The target is a LytR/AlgR family response regulator transcription factor from Runella.

Target sequence: METNLPSLKPQKLVEKTVTEEIVHIEGDGNYSRVVMLNGRFAVVTQNIQLLHQNLPPQFIRIHKSYVINVQYLAKILARQKMLLLTNGMRLPIARRRYTEVKNIFKNYQKSA

Starting nanobody, numbered sequentially along its chain: EVQLVESGGGLVQPGGSLRLSCAASGFTGGFYYLSWVRQAPGKGLEWVSYIFVYNGTTNYADSVKGRFTISRDNSKNTLYLQMNSLRAEDTASYYCARETFVRGGPDVWGQGTLVTVSS

Predicted starting complex, target first:
């Protein structure tokens, strides 16, 4: 039984626990699919741009149709201009966002 | 060696102001949060505020919105908490902490600095 008080959580950790289970979000017009760690998903009637605006800063827009949680970014497939998530998904990176996404991943990797 | 060291606590009257500092050393990158967390005497931990180091995004607990401001000086790796309009209920030990995205909460804590708001 753990007794570390810093790990027993304020209100922020309840919100963080929910967002930690989100791997990526796929947009399709007026709705979005929120894909979770266990392979389950929820469909919400809200476009991806609006959903992204309300998410913590670890969520990165990589494409008009995709937002990813950087926690689950495994690597960047530079030749294909795609990224690989830890759940095995491969998602395209929009050309105009490629440099930004690459720099974010480098910074994340440095953040030990 | 990563470290967080708080300073600036003290005794202040209700309605007064105080600025806390947290010197951060040994951290690399910026894809993490720096947070203020407080613990009132005999109570549990209460999250106060964070700043996301990479892009400066901030957030606050409802209990302190409009009164407290978190900020960071990138050149000095120093986190600040400006506390205005202080109330007795703000009396607590204030800790700065580093949080990542991994479950389990903060992985680095400072020693804390005591703020007492009293007539």
């Amino acid at each position: 039984m753990e007794t570390n008080l810093p790990s027993l959580k304020p209100q922020k950790l309840v919100e963080k626990t929910v967002t930690e289970e989100i791997v990526h979000i796929e947009g399709d017009g007026n709705y979005s699919r929120v894909v979770m760690l266990n392979g389950r998903f929820a469909v919400v009637t809200q476009n991806i741009q609006l959903l992204h605006q309300n998410l913590p800063p670890q969520f990165i827009r990589i494409h008009k149709s995709y937002v990813i949680n950087v926690q689950y970014l495994a690597k960047i497939l530079a030749r294909q201009k795609m990224l690989l998530l830890t759940n095995g998904m491969r998602l395209p990176i929009a050309r105009r966002r490629y440099t930004e996404v690459k720099n974010i991943f480098k910074n994340y990797q440095k953040s030990a | 060696e990563v470290q967080l060291v708080e300073s600036g606590g003290g005794l202040v009257q209700p309605g007064g102001s105080l600025r806390l500092s947290c010197a951060a050393s040994g951290f690399t990158g910026g894809f993490y949060y720096l947070s203020w967390v407080r613990q009132a005497p005999g109570k549990g931990l209460e999250w106060v505020s964070y700043i996301f180091v990479y892009n400066g995004t901030t957030n606050y607990a409802d209990s302190v919105k409009g009164r407290f401001t978190i900020s960071r000086d990138n050149s000095k790796n120093t986190l600040y908490l400006q506390m205005n309009s202080l109330r007795a209920e703000d009396t607590a030990s204030y800790y700065c902490a580093r949080e990542t995205f991994v479950r389990g909460g903060p992985d680095v804590w400072g020693q804390g600095t005591l703020v007492t708001v009293s007539s």

All structures and binding outcomes here are computed predictions, not measurements.

## Mutant 1: Tyr33Phe and Phe101Leu

The binder with Tyr33Phe in CDR1 and Phe101Leu in CDR3 is predicted to be far weaker than the starting nanobody, which remains the working design. Tyr33 rests against target Pro57 and hydrogen-bonds to Gln58, while Phe101 contacts target Gln58, Gln71 and Tyr108. The mutant cannot be placed reliably on the target. Losing the hydroxyl at 33, the aromatic ring at 101 or both could be responsible.

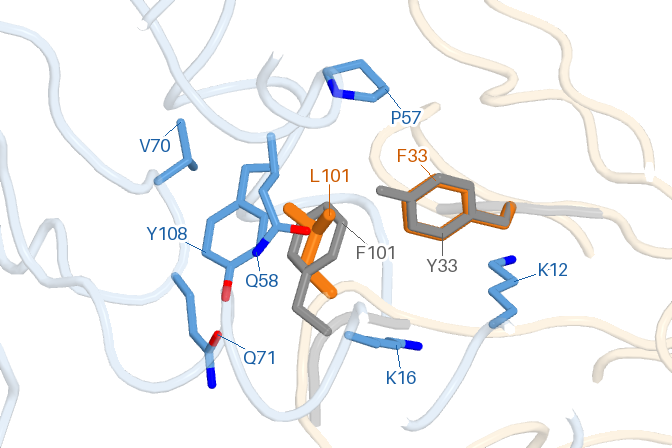
Tyr33Phe and Phe101Leu overlaid on the earlier pose near target Pro57, Gln58 and Tyr108, with old side chains gray, new ones orange and target residues blue. Here and below, any dashes link polar atoms that lie close in one sampled model; the text goes by what most predictions agree on, which may be fewer bonds.

## Mutant 2: Tyr50Phe and Tyr54Gly

Engineered into CDR2, Tyr50Phe and Tyr54Gly greatly loosen predicted binding. In the working design, Tyr50 lies against target Lys12, and Tyr54 covers Ile104 and Asn107 on a target helix. No dependable complex emerges for the mutant. Glycine removes a whole ring and makes the backbone more flexible, so it is the likelier cause, though the lost hydroxyl at 50 may contribute.

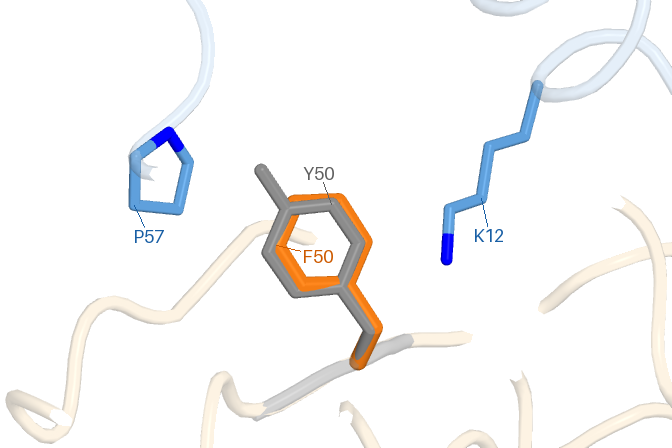
Tyr50Phe overlaid on the earlier pose, beside target Lys12 and Pro57.

## Mutant 3: Phe31Trp

What Phe31Trp does to predicted binding is strengthen it. In CDR1, Phe31 sits against target Val70, Ile104 and Tyr108, and its backbone hydrogen-bonds to Asn107 and Ser111. Tryptophan keeps all of this and also reaches target Gln58 and Ile60, suggesting that its larger ring fills this mostly hydrophobic patch better. The binder shifts, and its Phe101 loses contact with target Tyr108. This mutant becomes the working design.

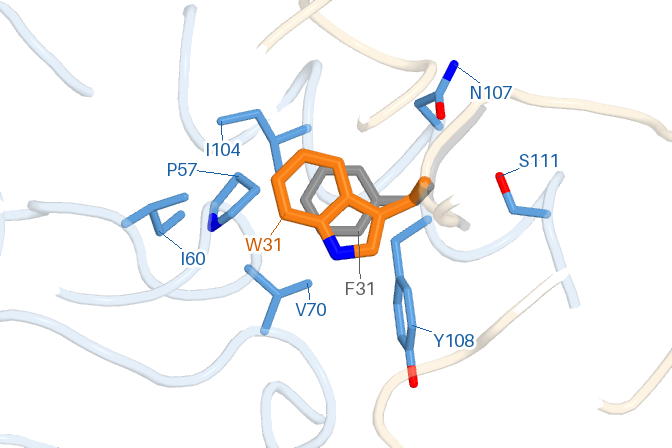
Phe31Trp among target Ile60, Val70, Ile104 and Tyr108.

## Mutant 4: Tyr33Arg and Gly105Ser

With Tyr33Arg and Gly105Ser, the nanobody is a much weaker predicted binder than the working design. Tyr33 leans on target Pro57, whereas Gly105 in CDR3 only grazes target Lys16. Aromatic rings stack well on proline, and a flexible, charged arginine may be a poor substitute. The mutant's placement is uncertain, however, and serine could also disturb the shape of CDR3.

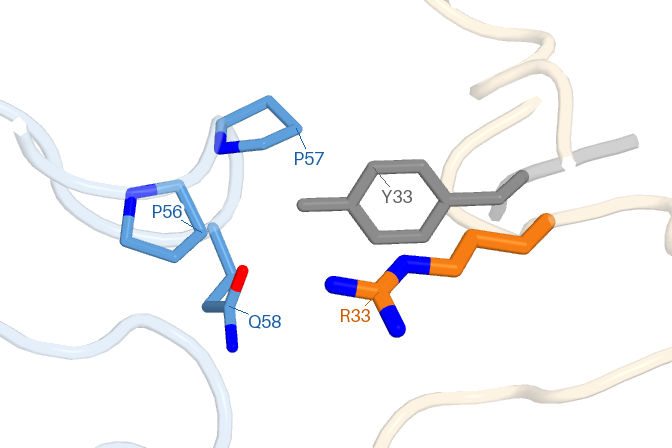
Tyr33Arg beside target Pro56, Pro57 and Gln58.

## Mutant 5: Thr28Gln, Trp31Ile and Glu99Asp

Introduced together, Thr28Gln, Trp31Ile and Glu99Asp sharply loosen modelled binding. Beforehand, Thr28 hydrogen-bonds to the backbone of target Lys110, Trp31 fills the hydrophobic patch, and Glu99 in CDR3 forms a salt bridge with target Lys16. Glutamine is longer than threonine, isoleucine much smaller than tryptophan, and aspartate shorter than glutamate. Any of these could spoil the fit, and there is no trustworthy structure to distinguish them.

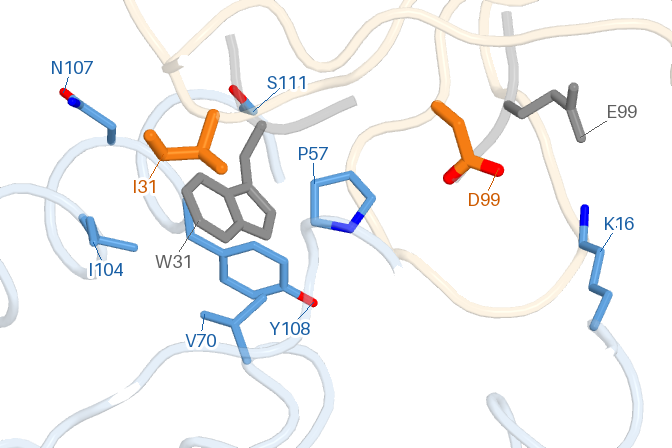
Trp31Ile and Glu99Asp with target Lys16, Val70, Ile104 and Tyr108.

## Mutant 6: Tyr50Ile, Glu99Leu and Val102Leu

The computed effect of Tyr50Ile, Glu99Leu and Val102Leu is to weaken binding severely. In the working design, Tyr50 only brushes target Pro57, as Val102 does target Glu20 and Gln71. The clearest chemical loss is the charge that pairs Glu99 with target Lys16, but without a reliable model of the mutant, the cause stays open.

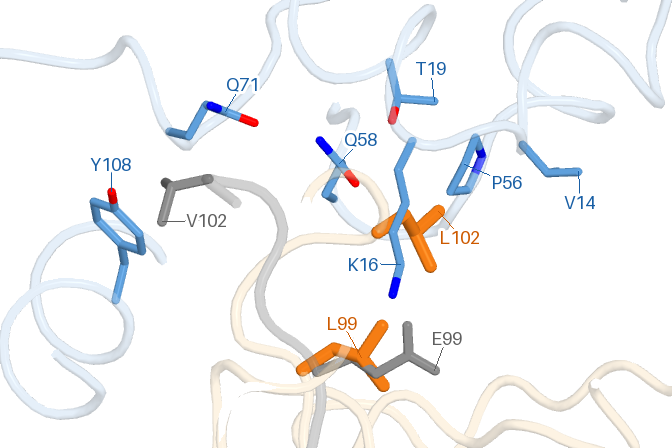
Glu99Leu and Val102Leu overlaid on the earlier pose, near target Lys16, Gln58 and Gln71.

## Mutant 7: Val102Arg, Gly104Asn and Pro106Tyr

The binder with Val102Arg, Gly104Asn and Pro106Tyr, all in CDR3, is predicted to be stronger than the working design. The new side chains explain little: Arg102 just skims target Lys16 and Glu20, and positions 104 and 106 make no consistent contact before or after.

The binder does reposition, gaining backbone hydrogen bonds from Thr100 to target Lys16 and from Arg103 to target Glu20. The benefit may therefore come through loop shape. All three mutations are carried forward.

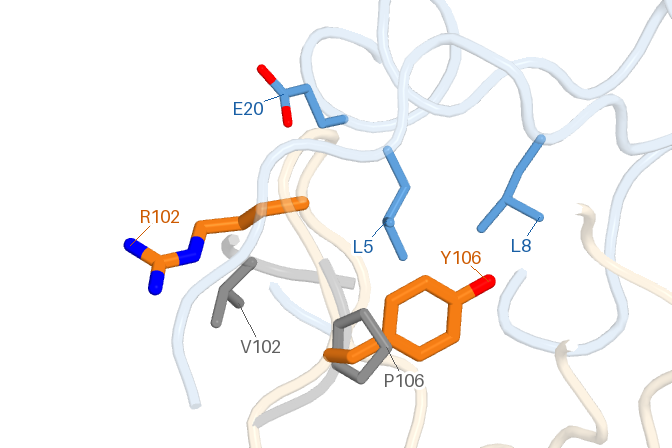
Val102Arg and Pro106Tyr with target Leu5, Leu8 and Glu20, the old binder overlaid on the new pose.

## Mutant 8: Gly29Leu and Arg103Lys

Built into the working design, Gly29Leu and Arg103Lys greatly loosen predicted binding. Gly29 in CDR1 lightly touches target Asn107, Lys110 and Ser111. Arg103 lies against target Thr17, besides making its backbone bond to Glu20. Leucine may crowd CDR1, while lysine keeps the charge but loses arginine's flat guanidinium group. Both explanations are tentative, since the mutant has no well-defined placement.

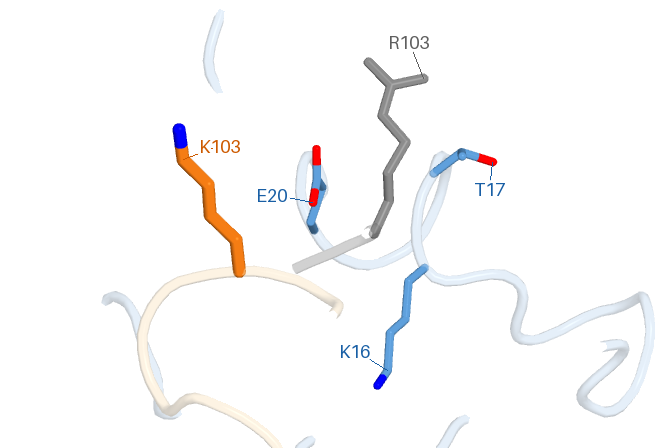
Arg103Lys overlaid on the earlier pose, beside target Lys16, Thr17 and Glu20.

## Mutant 9: Gly30Glu, Glu99Trp and Phe101Tyr

What Gly30Glu, Glu99Trp and Phe101Tyr do to modelled binding is weaken it greatly. Glu30 keeps glycine's backbone bonds to target Asn107 and Ser111 and adds a hydrogen bond to Asn107. Trp99 trades the salt bridge with target Lys16 for contact with Lys9 and Pro10. Tyr101 gains a hydrogen bond to target Gln58 but leaves Gln71.

As the binder moves, Tyr50 picks up target Pro10 and Arg102 engages target Tyr108. However, Trp31 loses target Ile60, Tyr33 its bond to target Gln58, and binder Thr57 its contact with target Pro57. The new contacts apparently fail to repay these losses.

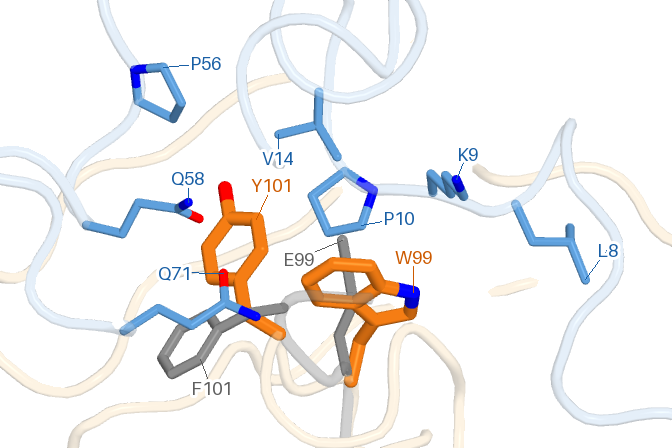
Glu99Trp and Phe101Tyr with target Lys9, Pro10, Gln58 and Gln71.

## Mutant 10: Tyr54Asn and Arg98Lys

A nanobody carrying Tyr54Asn and Arg98Lys is expected to bind far more weakly than the working design. Arg98 in CDR3 has only glancing contact with target Ser111 and Ala112, so suspicion falls on position 54, where a small, polar asparagine would cover target Ile104 and Asn107 poorly. The modelled complex is too uncertain to confirm this.

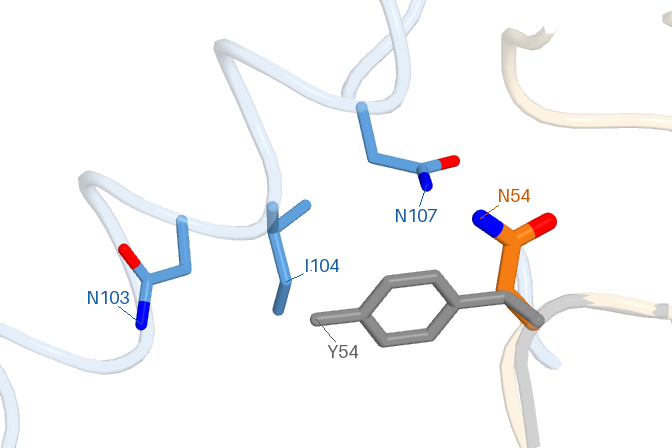
Tyr54Asn overlaid on the earlier pose, beside target Asn103, Ile104 and Asn107.

## Mutant 11: Trp31Phe, Arg102Val and Tyr106Pro

Engineered into the working design, the reversions Trp31Phe, Arg102Val and Tyr106Pro sharply loosen predicted binding. Phe31 no longer reaches target Ile60, and position 106 still has no lasting contact. In the shifted complex, Val102 meets target Thr19, Pro56 and Gln58, and Arg103 settles against target Glu20, but Glu99 and Thr100 both let go of target Lys16. The drop fits the advantage of tryptophan seen earlier, although CDR3 may share the responsibility.

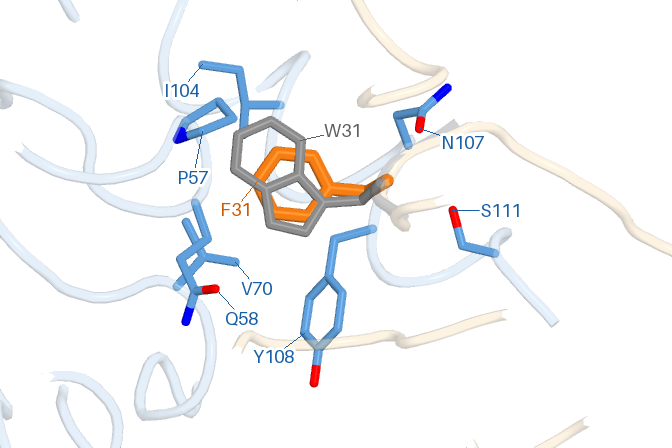
Trp31Phe among target Gln58, Val70, Ile104 and Tyr108.

## Mutant 12: Tyr33His, Phe101Asp and Arg102Pro

The predicted effect of Tyr33His, Phe101Asp and Arg102Pro is much weaker binding. No credible arrangement is found, so only the old contacts offer clues. Histidine may not reproduce tyrosine's hold on target Pro57 and Gln58. Aspartate puts a charge where a ring lay against target Gln58 and Gln71, and proline constrains the CDR3 backbone.

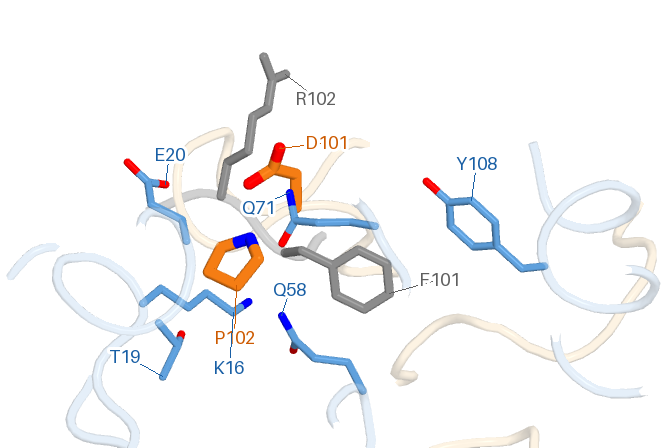
Phe101Asp and Arg102Pro overlaid on the earlier pose, near target Glu20, Gln58 and Gln71.

## Mutant 13: Glu99Tyr and Phe101Thr

The binder with Glu99Tyr and Phe101Thr is predicted to be stronger than the working design. Tyr99 gives up the salt bridge with target Lys16 and rests on Leu5. Thr101 keeps contact with target Gln58 and Gln71 and adds a backbone hydrogen bond to Gln71, perhaps because a smaller side chain lets the loop approach.

The binder shifts, losing the backbone bonds made by Thr100 and Arg103. In exchange, Tyr33 bonds to the backbone of target Gln58, Arg102 bonds to that of target Tyr108, and framework Leu45 meets target Met1. Neither mutation can be credited alone, and both enter the working design.

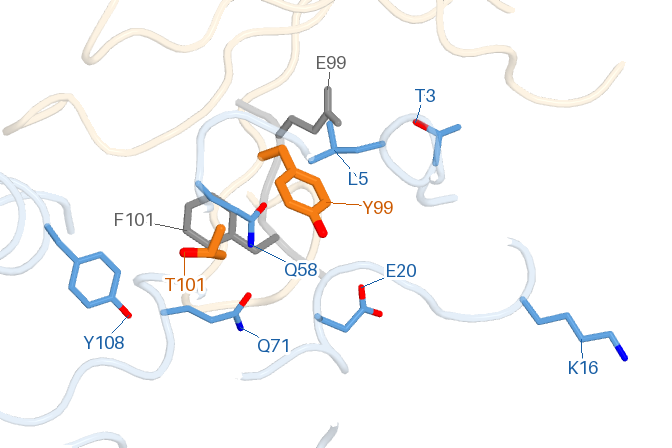
Glu99Tyr and Phe101Thr with target Leu5, Lys16, Gln58 and Gln71.

## Mutant 14: Gly29Tyr

Added to the working design, Gly29Tyr loosens computed binding. Tyrosine presses against target Asn107, Lys110 and Ser111, which glycine only grazes. Yet Thr28 loses its hydrogen bond to target Lys110, and Trp31 loses target Ile60. Making room for the ring seems to cost its CDR1 neighbors more than the ring contributes.

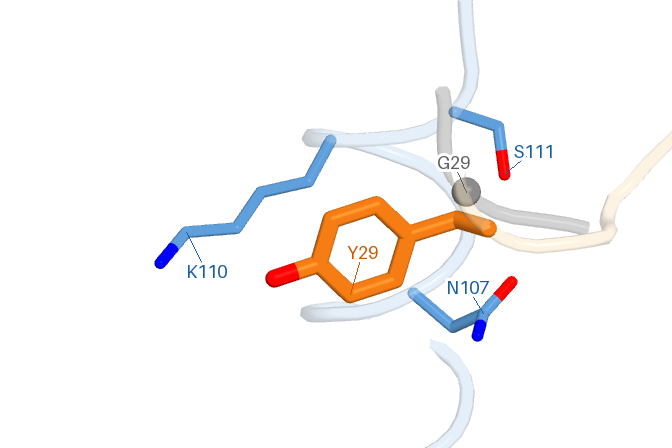
Gly29Tyr beside target Asn107, Lys110 and Ser111.

## Mutant 15: Gly29Phe

What Gly29Phe does to predicted binding is weaken it greatly. Glycine's light contact with target Asn107, Lys110 and Ser111 gives way to a complex that cannot be modelled with confidence. Together with the tyrosine and leucine mutants, this suggests that position 29 needs glycine's small size or its backbone freedom.

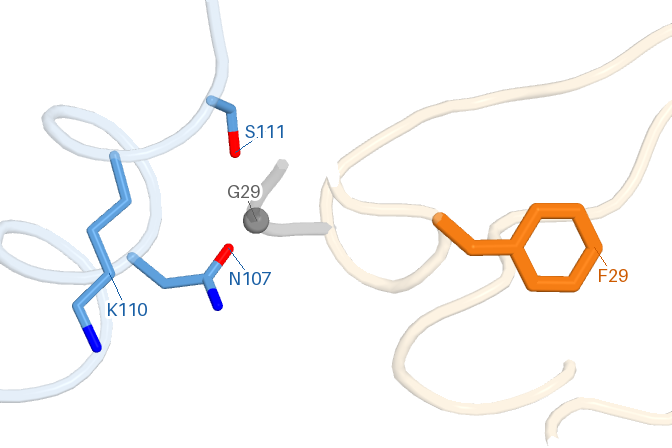
Gly29Phe overlaid on the earlier pose, beside target Asn107, Lys110 and Ser111.

## Mutant 16: Trp31Phe and Arg102Val

With Trp31Phe and Arg102Val, the nanobody is a far weaker predicted binder than the working design. Phe31 again falls short of target Ile60. Arg102 by now lies on target Tyr108 and hydrogen-bonds to the backbones of Tyr108 and Ser111. Valine touches target Tyr108 and Ala112, but its side chain cannot donate those bonds. The binder also moves, separating Thr101 from target Gln71 and breaking the bond from Tyr33 to the backbone of target Gln58. Both mutations plausibly contribute.

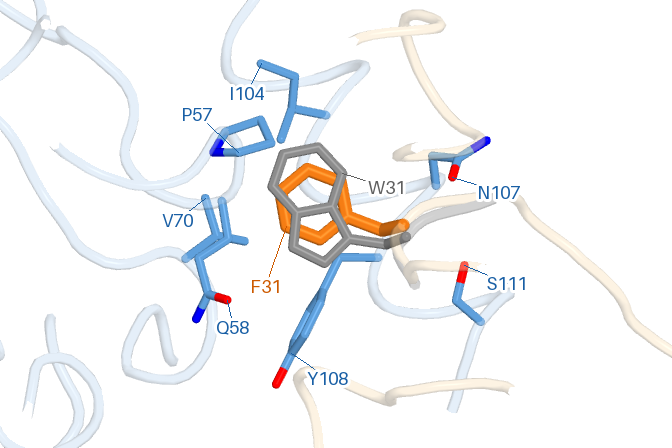
Trp31Phe with target Val70, Ile104, Asn107 and Tyr108.

## Mutant 17: Tyr54Met

Engineered into the working design, Tyr54Met greatly loosens predicted binding. Methionine touches target Ile104 and Asn107 just as tyrosine does, and the only contact lost is between Trp31 and target Ile60. That hardly explains so large a drop. A rigid, flat ring may brace the binder against the helix better than a flexible chain does.

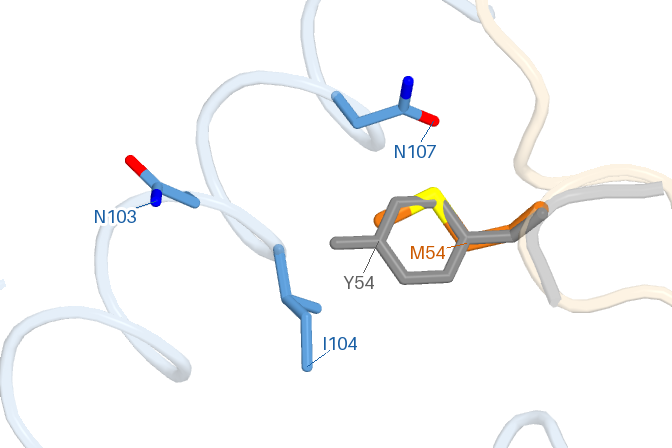
Tyr54Met beside target Asn103, Ile104 and Asn107.

## The final design and what the target favors

Mutant 13 is the best design, with far stronger predicted binding than the starting nanobody and a confidently modelled interface. It carries Phe31Trp, Glu99Tyr, Phe101Thr, Val102Arg, Gly104Asn and Pro106Tyr.

Final sequence: EVQLVESGGGLVQPGGSLRLSCAASGFTGGWYYLSWVRQAPGKGLEWVSYIFVYNGTTNYADSVKGRFTISRDNSKNTLYLQMNSLRAEDTASYYCARYTTRRNGYDVWGQGTLVTVSS

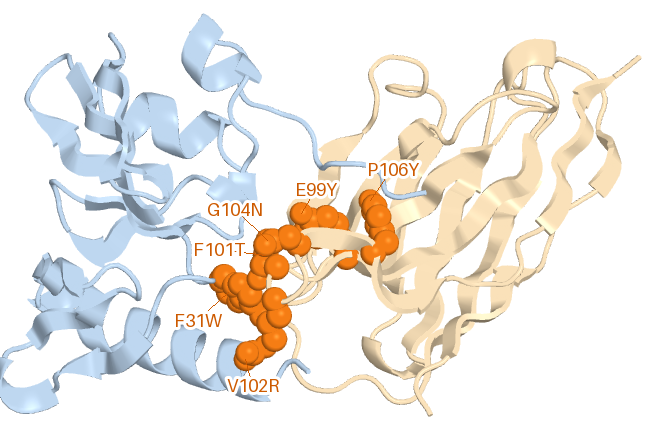
The final complex, with the target pale blue, the binder pale orange and side chains that differ from the start as orange spheres.

The predictions favor a binder with aromatic anchors in CDR1 and CDR2. The clearest preferences, each isolated by a single mutation, are tryptophan at 31 against target Ile60, Val70, Ile104 and Tyr108, tyrosine at 54 on target Ile104 and Asn107, and glycine at 29. Tyr33, which offers a ring to target Pro57 and hydrogen bonds to Gln58, also looks worth keeping, though it is only ever changed alongside other residues.

In CDR3, where the evidence comes from combinations, the predictions favor a small, uncharged threonine at 101 beside target Gln71 and an arginine at 102 that bonds to the backbone of target Tyr108 and Ser111. Around them, Tyr99 rests on target Leu5, Asn104 hydrogen-bonds to target Gln71, and Tyr106 meets target Thr3. The salt bridge to target Lys16 is dispensable in this setting.

The predictions disfavor bulk at binder position 29, smaller side chains at 31, loss of the ring at 54, and new contacts that come at the cost of drawing Trp31 away from target Ile60.